User: The target is bacterial thioredoxin, a small redox protein. Where does this minibinder sit on it?

Target: MNQVKPLEITDDEFSSLVLGAQGIAVVDFWAPWCGPCLTMAPVLEAFALENAGRVRVFKLDVDQNPKTAEKYDIQSIPTLVFFKDGVLAEIHVGTLSAESLRQRLAALTED

Starting binder: RLEAIFEADGAGDRAAFRRLEELLAELLSSDDEESSLSVRVRKGGRVVPFSLSLRRDDPDAERKARTLLNQVRRFQ

Folding the sequences together gives this model.
């Protein structure tokens, strides 16, 4: 289970892959029509590759997966949600830089 | 950039949300090219940060601020 890129997941997969797993996970709530989401996509791809084995990175299309988007009240995208050991650790509205992603991973790793 | 510690224990919920709304209004009126807000919310024994970043001319700034406010409200 070596994720070197963001994995696209669905409402049906969210519980087992994110909530039911140990370790650090980041979920990118996005949509294909969202320009800033598309601009951030290569940043997330590089982050996933650089930190393979330390973090699992997921993407969830909010148009195709409304149940999870509703659960976390996603009304603006991108929104990045961080989990540690299946427990909500942070919600961030807006884009994040590569440096900001690294800082959050470091904080969650030390925690 | 704006940072706040948000401690809601029932008795101060209304005042705490008013303060959060004030911080969001301050963020929306910022002249900075980029600005951010981080709010730490206590529920039970856990503290969860909610954060938001905005660019100066973000056409969705008010919607993003409202999203953060609603997420904090629902987390409570």

Advisor: The site centres on the target strand from Val87 to Val93, with Tyr72, Asp73, Gln75, Ser76, Gly94, Thr95 and Arg104 around it. The binder's third strand pairs with the backbone of target Ile91 and Val93, and its second helix lies alongside. All structures and binding effects here are inferred by computation, not observed.

User: With that design as the baseline, what do Ser51Val, Thr67Tyr and Gln71Phe do together?

Advisor: Computed binding goes down. In the baseline, strand residue Ser51 hydrogen-bonds to target Glu90, His92 and Arg104. On the helix, Thr67 meets target Gln75, while Gln71 touches target Ile91 and bonds to the Tyr72 backbone. The variant cannot be placed reliably, and no single mutation can be blamed.

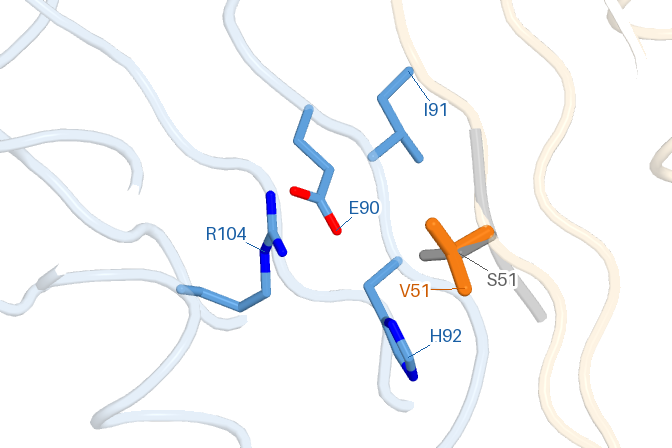
Ser51Val near target Glu90, His92 and Arg104, with the old side chain gray, the new one orange and target residues blue. The close-ups each come from a single predicted structure, whose polar contacts are dashed; the text goes by what most predictions agree on, which may be fewer bonds.

User: What about Asn70Gly?

Advisor: Predicted affinity is about the same, so the baseline stays. Helix residue Asn70 only grazes target Asp73 and Gln75, and glycine still brushes Asp73, suggesting there is little to lose.

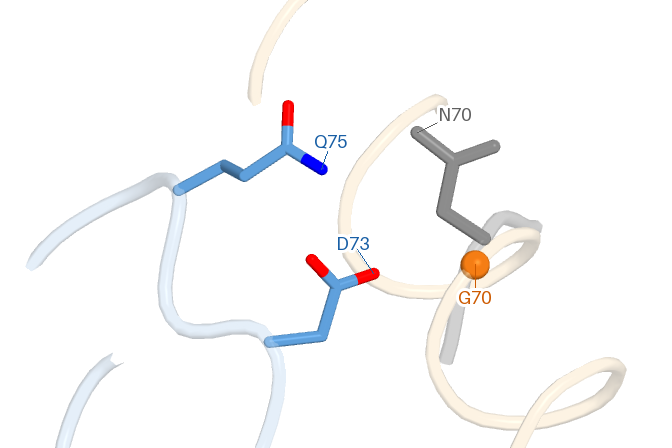
Asn70Gly beside target Asp73 and Gln75.

User: And Ser51Trp?

Advisor: This variant is expected to be a weaker binder. Its placement is uncertain, but a bulky indole probably cannot reproduce serine's hydrogen bonds among target Glu90, His92 and Arg104.

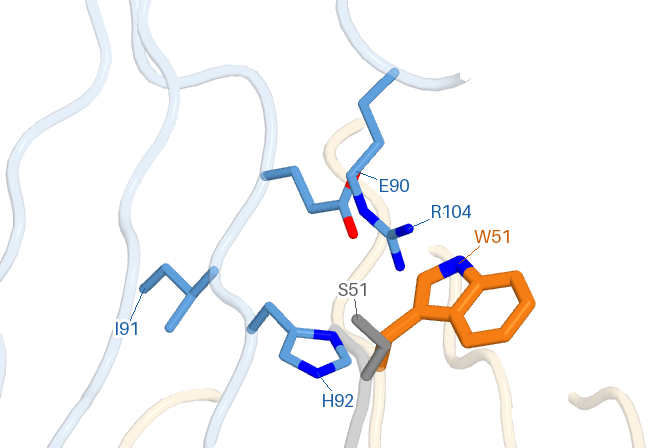
Ser51Trp with target Glu90, His92 and Arg104.

User: What does Val48Ala do?

Advisor: Predicted affinity decreases. Val48, on the pairing strand, rests against target Leu88. No dependable pose emerges, but alanine may be too short to keep that hydrophobic contact.

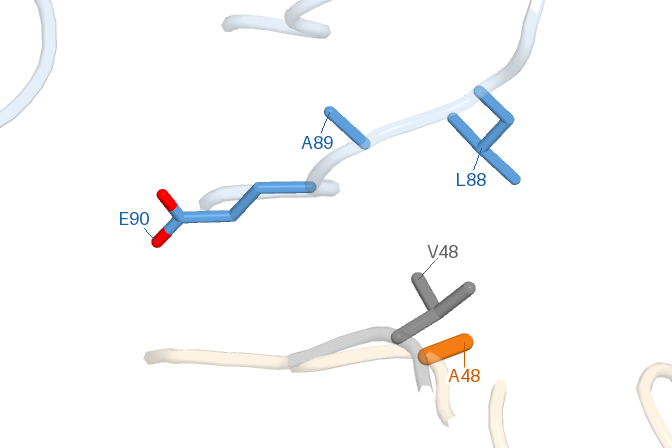
Val48Ala near target Leu88, Ala89 and Glu90.

User: How does Leu52Ile fare?

Advisor: Computed binding goes up, and this becomes the baseline. Both side chains lie against target Val93, so the contacts don't explain the gain. Isoleucine's beta branching favors strands and may steady this one.

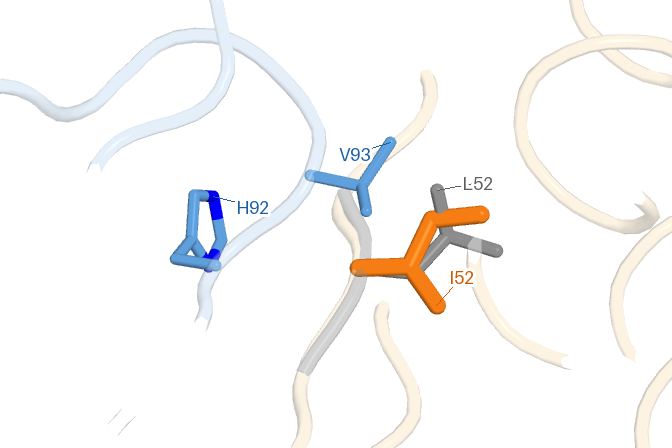
Leu52Ile beside target His92 and Val93.

User: What happens with Leu68Glu?

Advisor: Predicted affinity is far lower, with no reliable pose. Helix residue Leu68 only skims target Val93, so the cost may come from putting a charge where the binder's own fold needs a hydrophobic group.

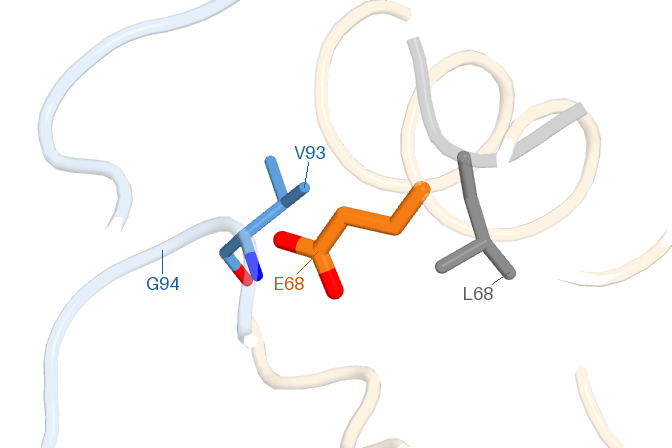
Leu68Glu near target Val93 and Gly94.

User: And Pro49Glu, Phe50Met and Gln71Ile together?

Advisor: Computed binding goes down sharply, and the binder's position becomes uncertain. Baseline Pro49 lies against target Glu90, while Phe50 and Gln71 touch target Ile91. Glutamate might repel Glu90 and methionine might cover Ile91 less well, but the effects cannot be separated.

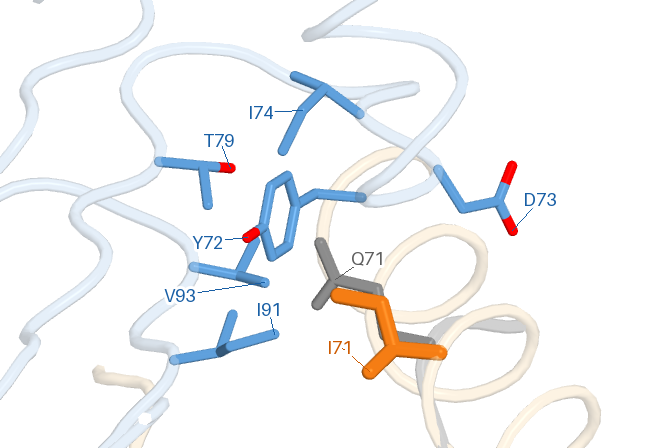
Gln71Ile laid onto the earlier design's pose, near target Tyr72, Asp73 and Ile91.

User: What about Phe75Leu?

Advisor: It is expected to be a much weaker binder. Phe75, near the end of the second helix, leans on target Leu88. The variant has no trustworthy pose, but leucine may fail to fill the ring's space.

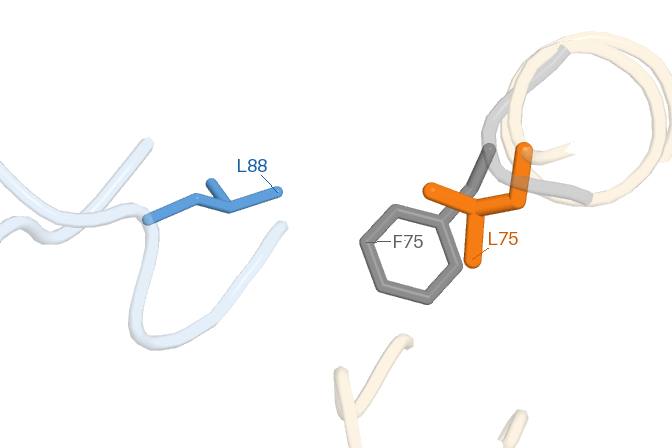
Phe75Leu laid onto the earlier design's pose, beside target Leu88.

User: What does Gln71Leu do?

Advisor: Computed binding is essentially unchanged, and Gln71 stays. Leucine gives up the hydrogen bond to the target's Tyr72 backbone, keeps contact with Ile91 and adds Asp73, plausibly an even trade.

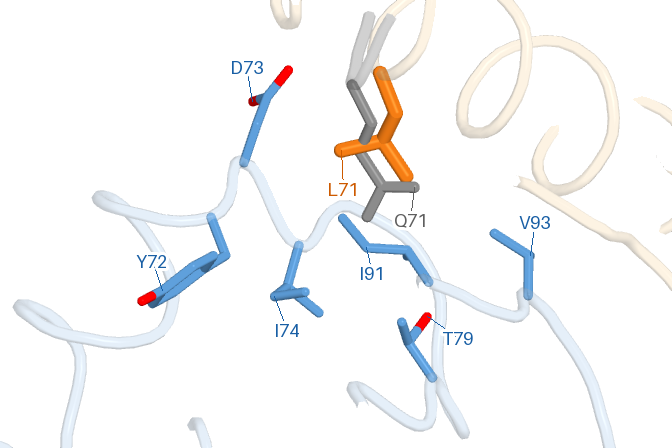
Gln71Leu among target Tyr72, Asp73, Ile91 and Val93.

User: And Gly12Arg?

Advisor: Predicted affinity increases, and the mutation joins the baseline. Neither residue at this loop position makes lasting contact with the target, so the interface offers no explanation.

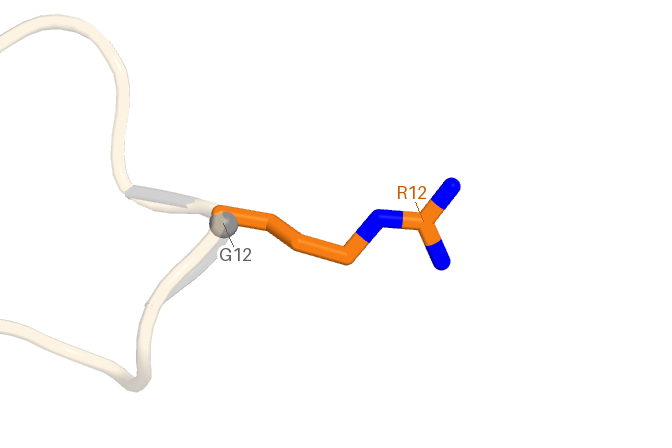
Gly12Arg, with no target residue close enough to draw.

User: How do Phe50Gln, Arg63Gln and Gln71Ser fare?

Advisor: Predicted affinity decreases steeply, leaving no credible pose. Baseline Phe50 and Gln71 touch target Ile91, and helix residue Arg63 meets target Ser76. Smaller polar groups may leave Ile91 poorly covered, though no mutation is isolated.

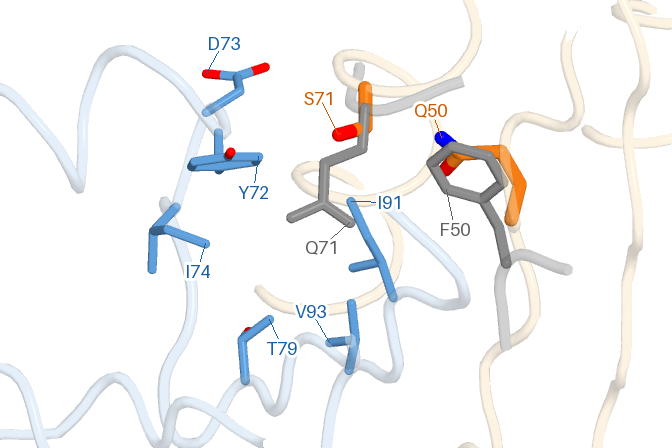
Gln71Ser and Phe50Gln laid onto the earlier design's pose, near target Tyr72, Ile91 and Val93.

User: What happens with Pro49Ile?

Advisor: The variant is expected to be a stronger binder and becomes the baseline. Isoleucine keeps the contact with target Glu90 and the backbone bond to Ile91, and adds a backbone bond to Ala89. Unlike proline, it has an amide hydrogen, which probably extends the strand pairing. That seems to outweigh the hydrogen bonds lost elsewhere: binder Ser51 to target Arg104, and binder Arg46 and Gln71 to the backbones of target Leu88 and Tyr72.

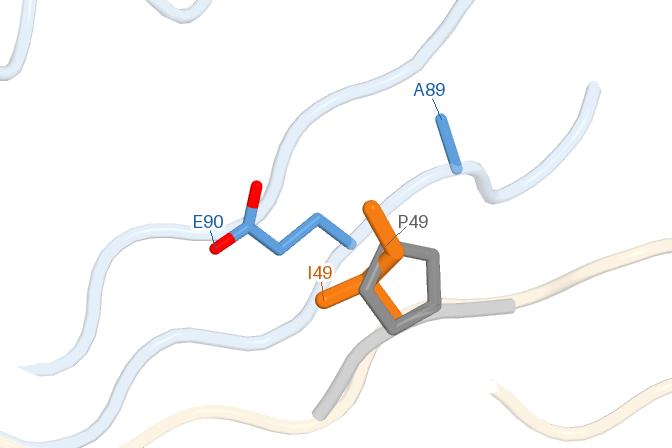
Pro49Ile beside target Ala89 and Glu90.

User: What about Ser51Asp?

Advisor: Predicted affinity is much lower. Aspartate keeps the backbone pairing and forms a salt bridge with target Arg104, but loses serine's hydrogen bonds to Glu90 and His92 and puts a negative charge beside Glu90. Binder Ser53 also loses its bonds to target His92 and Thr95. Repulsion and these losses probably dominate, even though binder Arg46 and Gln71 regain their bonds to the target backbone.

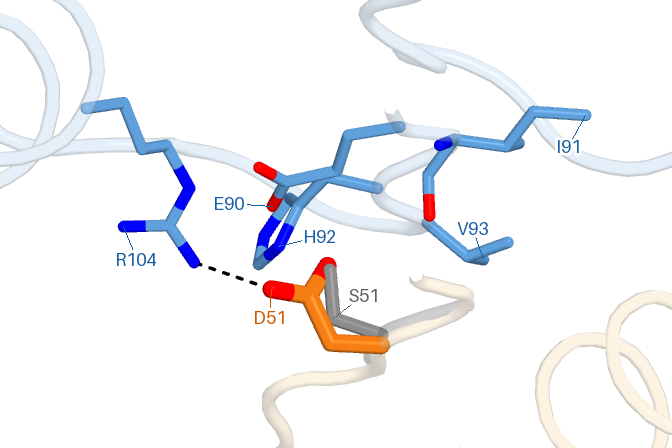
Ser51Asp among target Glu90, His92 and Arg104.

User: And Phe50Leu, Ser51Met and Gln71Asn?

Advisor: Computed binding goes down a long way, and no pose is convincing. Binder Gln71 has only glancing contacts in this baseline, so losing Phe50's ring against target Ile91, or Ser51's bonds to Glu90 and His92, seems the likelier cause.

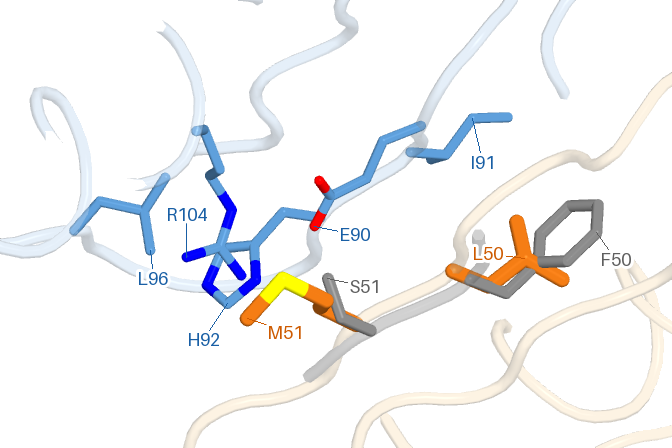
Ser51Met and Phe50Leu laid onto the earlier design's pose, near target Glu90, Ile91 and His92.

User: What do Asp57Gly, Thr67Ser and Gln71Phe do?

Advisor: Predicted affinity is higher, and all three enter the baseline. Where glutamine only brushes the target, Phe71 settles against Asp73, Ile91 and Val93, and binder Ser51 regains its bond to target Arg104. Loop position 57 has no persistent target contact, and position 67 stays marginal. The ring plausibly helps by covering hydrophobic surface, but it cannot take sole credit. It also appears in the losing variant with Ser51Val and Thr67Tyr, so context seems to matter.

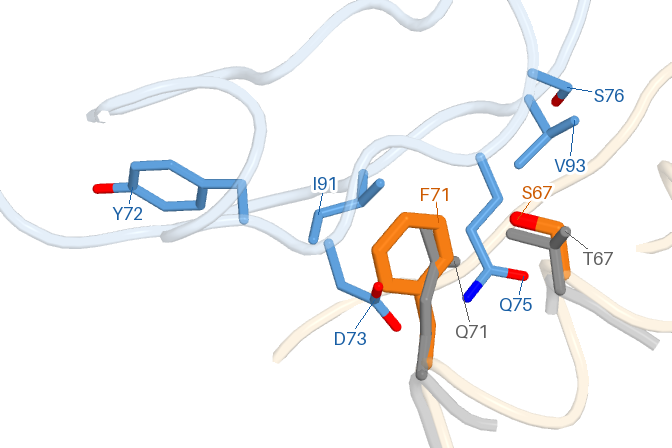
Gln71Phe and Thr67Ser near target Asp73, Gln75, Ile91 and Val93.

User: How about Asn70Ser?

Advisor: Predicted affinity holds roughly level, and Asn70 stays. Asparagine skims target Gln75, while serine skims Asp73 too. As with glycine, the position looks peripheral.

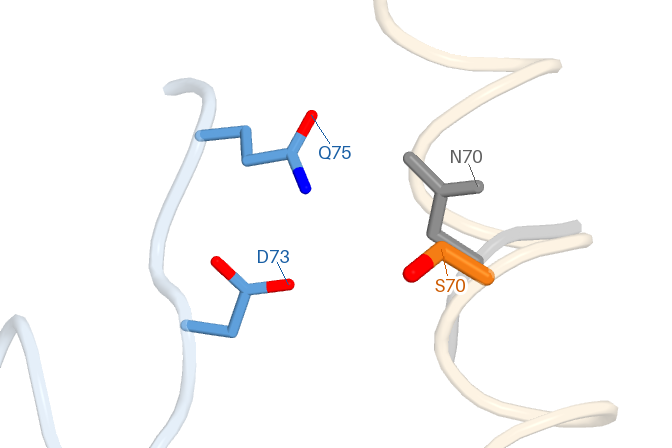
Asn70Ser beside target Asp73 and Gln75.

User: And Phe17Met, Ser35Ala and Arg55Pro?

Advisor: Computed binding hardly moves, so none is kept. They sit in the binder's first helix, second strand and third strand respectively, without sustained target contact before or after.

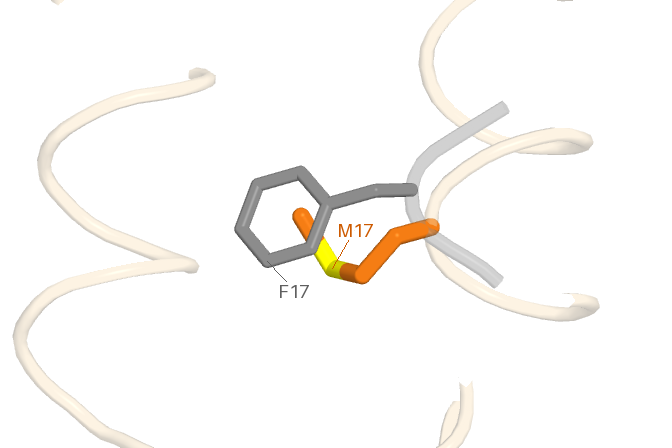
Phe17Met, with no target residue close enough to draw.

User: Which design is best overall?

Advisor: The one carrying Gly12Arg, Pro49Ile, Leu52Ile, Asp57Gly, Thr67Ser and Gln71Phe. Its predicted affinity is far higher than the starting design's, and its interface is modelled with confidence.

Final binder: RLEAIFEADGARDRAAFRRLEELLAELLSSDDEESSLSVRVRKGGRVVIFSISLRRGDPDAERKARSLLNFVRRFQ

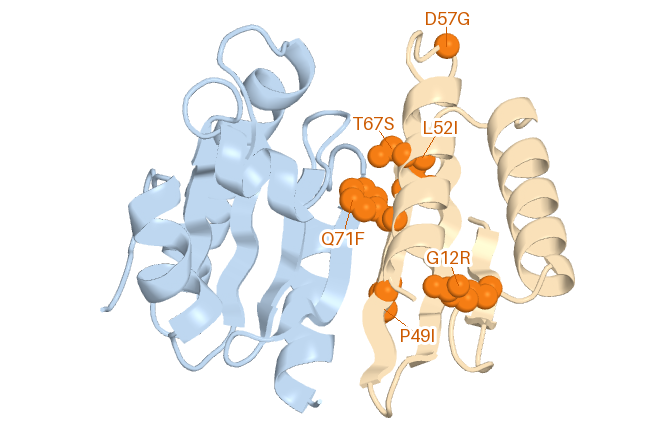
The final complex, with the target pale blue, the binder pale orange and side chains that differ from the start as orange spheres.

User: What does this target want from a binder?

Advisor: The predictions favor a strand whose positions 49, 51 and 53 pair with the backbone of target Ala89, Ile91 and Val93, with isoleucine preferred over proline at 49. Binder Val48, Phe50 and Ile52 supply hydrophobic cover for target Leu88, Ile91 and Val93. On the strand's other face, small hydroxyl side chains fit: Ser51 bonds to target Glu90, His92 and Arg104, and Ser53 to His92.

From the binder's helix, the best design lays Phe71 over target Ile91 and Val93 and Lys64 against Val93. Its Arg74 forms a salt bridge with target Asp73, and Arg63 bonds to the target's Gln75 backbone. Binder position 70 tolerates smaller residues.

The predictions disfavor bulk or negative charge at binder position 51, a shorter side chain at 48, glutamate at 68 and leucine in place of Phe75. They also suggest keeping Phe50, though its replacements appear only alongside other mutations.